The target was the transcription elongation factor GreA from Betaproteobacteria.

Target sequence: MAKGKNYITLEGFKRLQEELSSLIRHERPKIVEVVSWAAGNGDRSENGDYIYGKKKLRQIDSRIKFLTTIIENADIIQSSENINREKIFFGAYVELFQDQKNKTLKLRVVGQHETDHDSQYISWVSPLGRSLLGREKKDTVNVNINGVHTSYTIIKIDY

Starting binder sequence: DLIDVIEFVLYFIEEQGMSEEQVLARLREYMEENGEDEDPELYRRVSRIIRKMFKGSGFLALFEQ

A model of the two together, with the target as the first chain:
């Protein structure tokens, strides 16, 4: 996790930082208070509030540790600067034509830790993401996903 | 502990509005006061996180463009 190129968009980094702050400053204290209250009632092993609270706290702590590692190692890429808008680079919005399906697809090439934000986000290291990098409008790429070859034609690139 | 240290650092950034250098200085003081100064990897990790937070967001008006 903590090695190599860990690209993330500026927007994605801000979202992770906001989540980390919310977990630490708002969510965790609320759960700690619930656990402390439930523990004081003297029935911890049979108290649903205590059991739930402890479980939630472990989930929150696990998420916090995960986010701090991502933030620690992030390589933040801001795509709004002097970038060549003719080529697909990290952070690009791309419209593709799926040649075999005769349908269009809109997506964004982002970091692996941002793909949960939007169903149209794909990782720059995914098979499709890798095949798109450096390509231009009207280029056709052939991608092998799970043994299925799919052809895409690049219609539009935005930043 | 990492979570406790990060919580303390966020207080200085969000509540006190300290600069990167001020936060780093407070980090050293906090870790010494709480007996965590013997873990140089923890200090190094938290320092990297602080620098990333200031680089990425700037906590300045980057978002107002």
């Amino acid at each position: 996790m903590a090695k190599g190129k860990n690209y993330i968009t500026l927007e994605g980094f801000k979202r992770l930082q906001e989540e980390l702050s919310s977990l630490i400053r708002h969510e965790r204290p609320k759960i700690v208070e619930v656990v402390s209250w439930a523990a004081g009632n003297g029935d911890r092993s049979e108290n649903g509030d205590y059991i739930y609270g402890k479980k939630k706290l472990r989930q929150i702590d696990s998420r916090i540790k995960f986010l701090t590692t991502i933030i620690e190692n992030a390589d933040i890429i801001q795509s709004s600067e002097n970038i060549n808008r003719e080529k697909i680079f990290f952070g690009a919005y791309v419209e593709l034509f799926q040649d075999q399906k005769n349908k269009t697809l809109k997506l964004r090439v982002v970091g692996q830790h941002e793909t949960d934000h939007d169903s149209q986000y794909i990782s720059w290291v995914s098979p499709l993401g890798r095949s798109l990098l450096g390509r231009e409008k009207k280029d056709t790429v052939n991608v092998n996903i799970n043994g299925v070859h799919t052809s895409y034609t690049i219609i539009k690139i935005d930043y | 502990d990492l979570i406790d240290v990060i919580e303390f650092v966020l207080y200085f950034i969000e509540e006190q509005g300290m600069s990167e250098e001020q936060v780093l200085a407070r980090l050293r003081e906090y870790m010494e006061e709480n007996g965590e100064d013997e873990d140089p990897e923890l200090y190094r990790r938290v320092s990297r996180i602080i620098r990333k937070m200031f680089k990425g967001s700037g906590f300045l008006a980057l978002f107002e463009q």

All structures and effects on binding came from computational prediction, with no experimental confirmation.

Design 1 carried I3L and E7W, both in the binder's first helix. Predicted affinity went down sharply. In the parent sequence, I3 had packed against the target's R28, D61 and I64, and E7 against its I24. The variant could not be placed on the target with confidence. Leucine branches differently from isoleucine and tryptophan is much larger than glutamate, so either might have spoiled the fit.

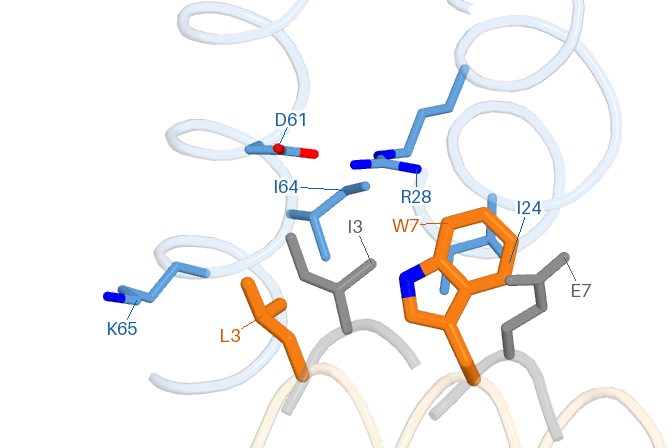
I3L and E7W near target I24, R28, D61, I64 and K65, with old side chains gray, new ones orange and target residues blue. Only one of the repeated predictions is pictured each time, with dashes for its possible hydrogen bonds; only those that persist from model to model count as bonds in the text.

Design 2 combined R45A and L62F in the third helix. The predicted effect on binding was strongly detrimental, and no reliable complex emerged. R45 had hydrogen-bonded to target T69 and had packed against target E72, forming a salt bridge with it. Alanine could supply neither the reach nor the charge. L62 had no consistent target contact, which made R45A the likelier cause, though it was not tested alone.

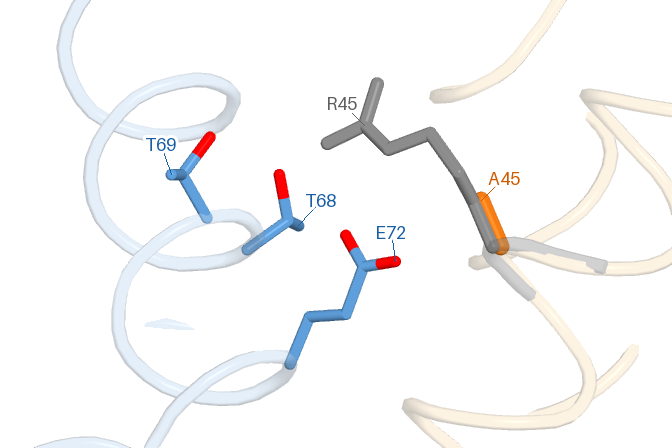
R45A with target T68, T69 and E72.

Design 3 introduced E14Q and F59Q. Judged against the parent sequence, they conferred diminished predicted binding. Binder E14 had formed a hydrogen bond with target S21 and a salt bridge with target R25. Glutamine hydrogen-bonded to both but gave up the charge pairing. In the third helix, F59 had rested on target Q17, whereas Q59 found no lasting partner. Either loss could have contributed.

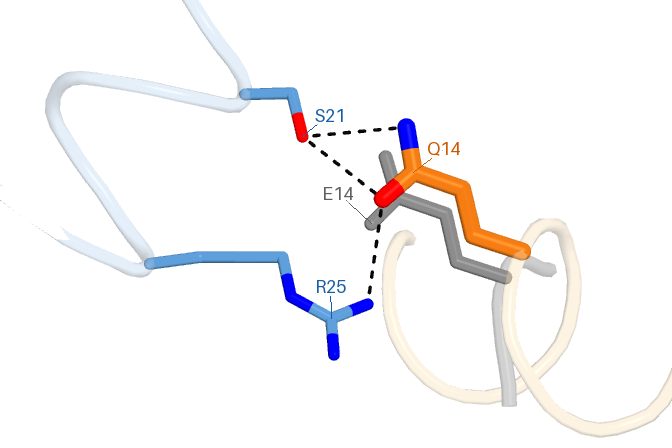
E14Q with target S21 and R25.

Design 4 carried L10Q and F63Q, and predicted affinity went down. The binder's L10, in the first helix, had packed against target S21 and I24. Glutamine only grazed these and the target's Q17 and L20, suggesting that a polar amide filled the site less well than leucine. Q63 brushed target L10, E11 and Q78, where F63 had made no consistent contact, and binder F59 gained packing on target I76.

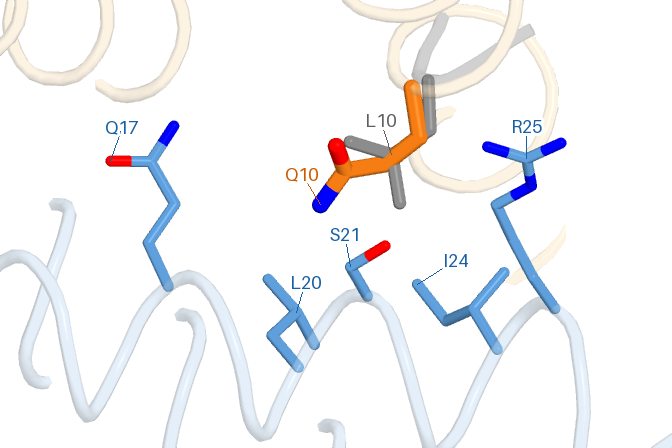
L10Q with target Q17, L20, S21, I24 and R25.

Design 5 paired E15P with K52Y. The effect on modelled binding was severely detrimental, leaving the binder's position uncertain. E15 had packed against target R25 and formed a salt bridge with it. K52, in the third helix, had lain against target F13 and I71 while hydrogen-bonding to the backbone of target E72 and A74. Both charges were removed, and proline, which lacks a backbone NH, may also have distorted the first helix.

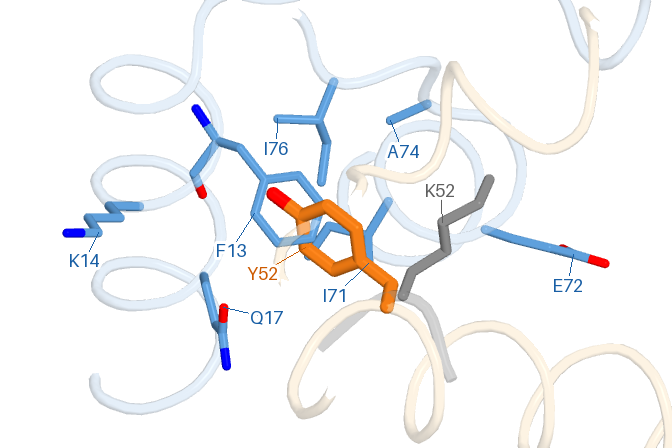
K52Y, laid onto the parent's pose, with target F13, K14, Q17, I71, E72, A74 and I76.

Design 6 combined L10Y with K52Y. Relative to the parent sequence, these conferred greatly diminished predicted binding, again without a dependable pose. Tyrosine may have been too bulky for binder L10's place against target S21 and I24, or too rigid to reproduce the way K52 reached the target backbone. K52Y had now appeared in two large losses, but each time with another change at the interface.

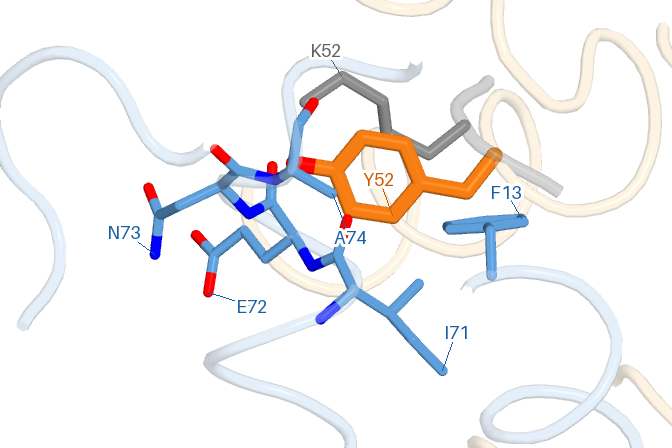
K52Y, laid onto the parent's pose, with target F13, I71, E72, N73 and A74.

Design 7 carried K52H and F63Y. Predicted affinity fell steeply. H52 packed against target F13, I71, E72 and N73, and its backbone hydrogen bonds went to I71 and E72, where lysine's had gone to E72 and A74. Y63, like F63, stayed clear of steady contact. Elsewhere, binder R45 lost its hydrogen bond to target T69, and binder L60 gained packing on target K14. The shorter, largely neutral histidine may have shifted the helix, but the contacts did not explain so large a drop.

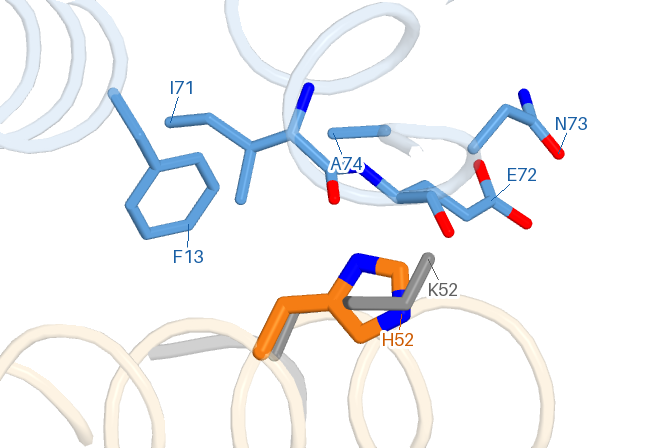
K52H with target F13, I71, E72, N73 and A74.

Design 8 introduced I3F and F63W. Their predicted effect on binding was highly detrimental, and the complex could not be modelled reliably. A phenyl ring may have crowded the space I3 had occupied among target R28, D61 and I64. F63 had no regular target partner to lose, although a larger tryptophan could have caused trouble of its own.

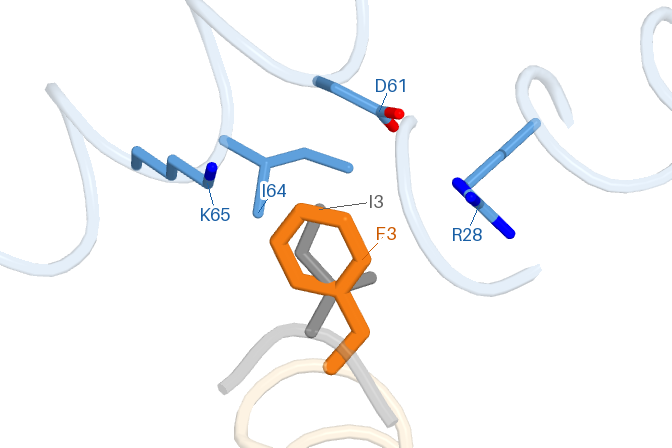
I3F with target R28, D61, I64 and K65.

Design 9 combined R45N and R48P. Compared with the parent sequence, they conferred much weaker predicted binding and no trustworthy pose. Both arginines had packed against target E72 and formed salt bridges with it, and R45 had also hydrogen-bonded to target T69. The changes removed both positive charges from around that glutamate, and the proline probably strained the third helix as well.

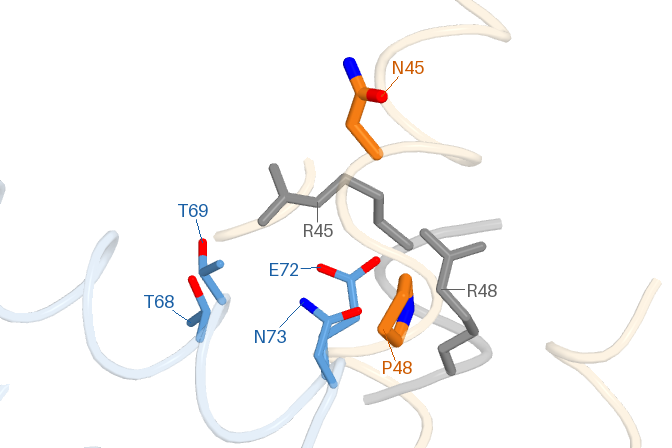
R45N and R48P, laid onto the parent's pose, with target T68, T69, E72 and N73.

Design 10 carried E14T and M53I, and predicted affinity dropped far below the parent's. The short, neutral threonine lost the hydrogen bond to target S21 and the salt bridge to target R25, which it now only skimmed. Binder E15 also stopped packing on R25. In the third helix, I53 packed against target Q17 as methionine had, so the visible losses pointed toward E14T without clearing M53I.

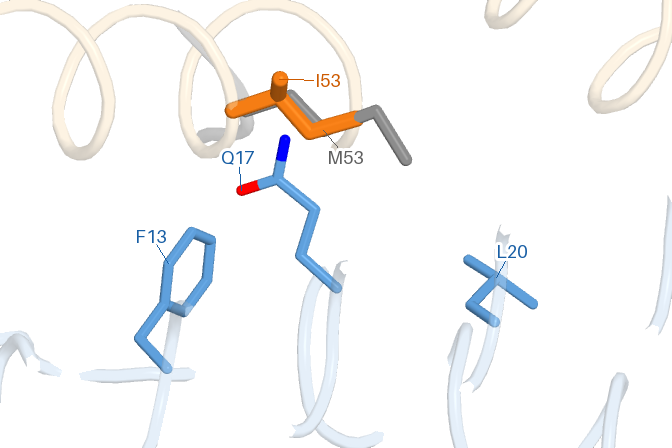
M53I with target F13, Q17 and L20.

Design 11 paired E14K with R45K. The computed effect on binding was strongly detrimental. The new lysine at binder position 14 packed against target R25, bringing like charges together, and binder E15 lost both its packing and its salt bridge there. K45 kept the salt bridge to target E72 but lost arginine's packing on it and the hydrogen bond to target T69. Binder M53 gained a backbone hydrogen bond to target Q17. Repulsion at R25 was a plausible cause, alongside the thinner contact at position 45.

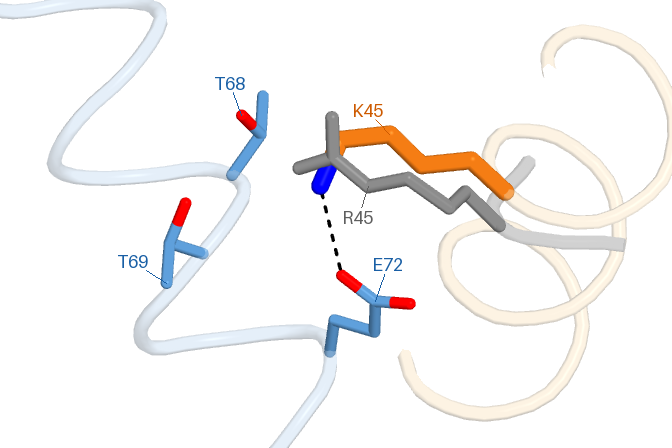
R45K with target T68, T69 and E72.

Design 12 introduced I6H and L10F. Against the parent sequence, they conferred far poorer predicted binding, and the binder's placement was unresolved. Binder I6 and L10, a helical turn apart, had both packed on target I24, with L10 also against S21. Two flat rings, one of them polar, probably fitted this patch less well than the branched aliphatic pair.

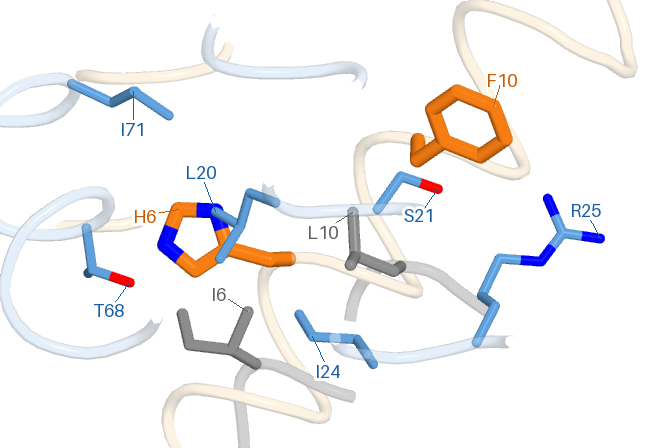
I6H and L10F with target L20, S21, I24, R25, T68 and I71.

Design 13 carried G56A and E64R, both in the third helix. Predicted affinity went up. G56 had only lightly touched target L10, F13, K14 and I76, whereas alanine's methyl group packed against F13. Alanine also favors helix formation more than glycine does. Position 64 made no consistent target contact as either residue, although the charge reversal could have acted indirectly, so the gain could not be assigned to G56A alone. Both changes were carried forward into a new parent sequence.

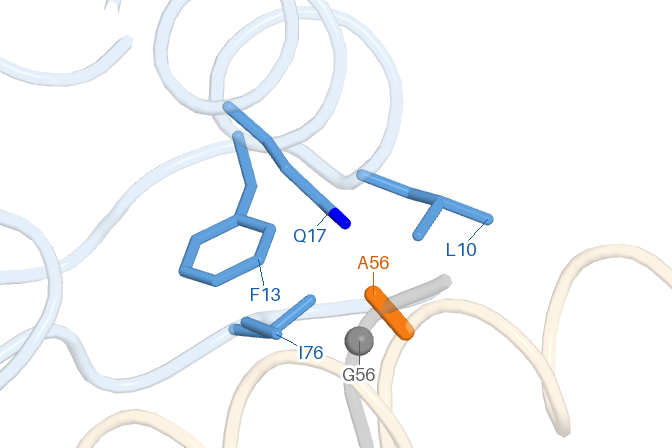
G56A with target L10, F13, Q17 and I76.

Design 14 added E15F and K52I to that parent. The predicted effect on binding was detrimental. F15 still packed against target R25 but could not form the salt bridge. I52 packed on target F13 and E72, without lysine's hydrogen bonds to the backbone of E72 and A74, and binder I49 lost its contact with target T68. Nonpolar packing apparently did not make up for the lost polar interactions.

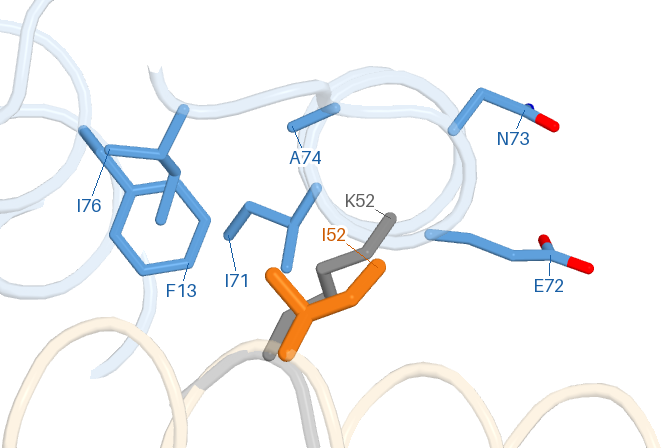
K52I with target F13, I71, E72, N73, A74 and I76.

Design 15 combined E14F and E15L. Judged against the parent sequence, they conferred greatly reduced predicted binding. F14 lost the links to target S21 and R25 and only glanced off target Q17. L15 kept packing on R25, but both salt bridges to that arginine were gone, which probably accounted for much of the decline. Binder I49 again lost its packing on target T68.

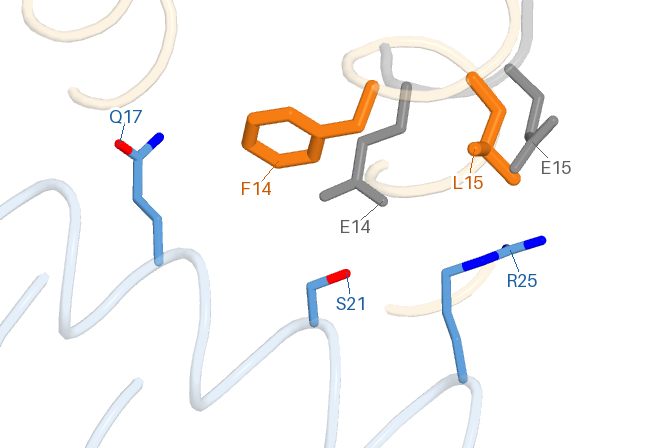
E14F and E15L with target Q17, S21 and R25.

Design 16 carried F59L and F63R, and predicted affinity went up. In the current parent, F59 had packed against target L10 and I76, and F63 against target Q78. The smaller L59 retained only the contact with target L10. R63 packed on that same leucine and formed a salt bridge with target E11. The new charge pair was a plausible source of the gain, although the changes were not separated. Both were kept.

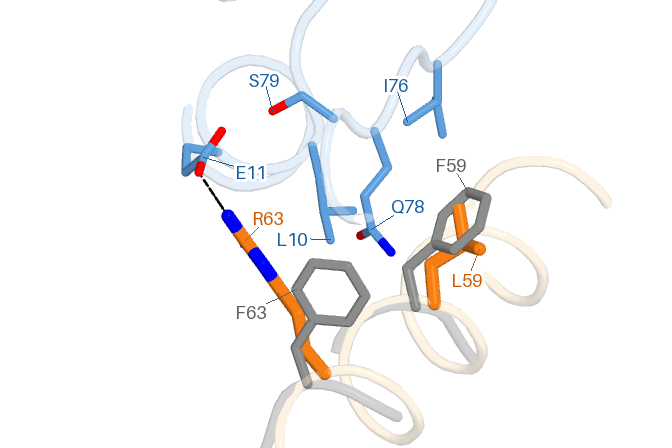
F59L and F63R with target L10, E11, I76, Q78 and S79.

Design 16 was the best overall. With G56A, F59L, F63R and E64R, it had a confidently modelled interface and was predicted to bind far better than the starting binder.

Final binder sequence: DLIDVIEFVLYFIEEQGMSEEQVLARLREYMEENGEDEDPELYRRVSRIIRKMFKASGLLALRRQ

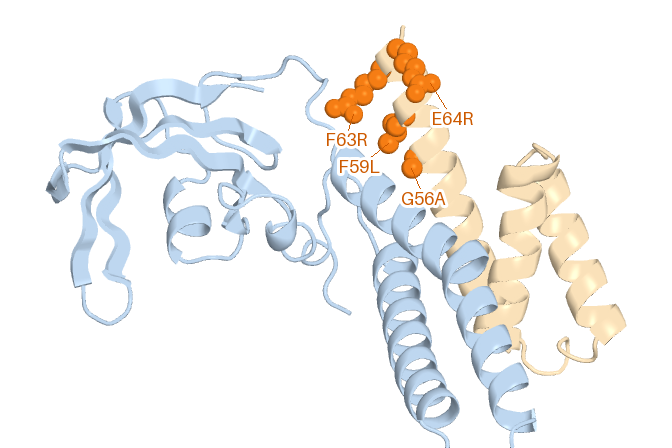
The final complex, with the target pale blue, the binder pale orange and side chains that differ from the start as orange spheres.

Every design changed two residues, so the preferences at single positions remained inferences. On the first helix, the predictions favored branched aliphatic side chains at binder positions 3, 6 and 10, with I3 against target R28, D61 and I64, and the other two on target I24 alongside binder E7. They also favored glutamates at 14 and 15 to pair with target R25.

On the third helix, the predictions favored arginines at 45 and 48 around target E72, and lysine at 52 to lie on target F13 and reach the backbone of E72 and A74. Binder I49 packed on target T68 and E72, and binder M53 on target Q17. The gains came with alanine at 56 against target F13, leucine at 59 against target L10, and arginine at 63 beside target E11. The role of binder R64 remained unexplained.

The predictions disfavored aromatic rings at binder positions 3, 6, 10 and 52, a polar amide at 10, prolines in the contacting helices, and removing or reversing the charges that faced target R25 and E72.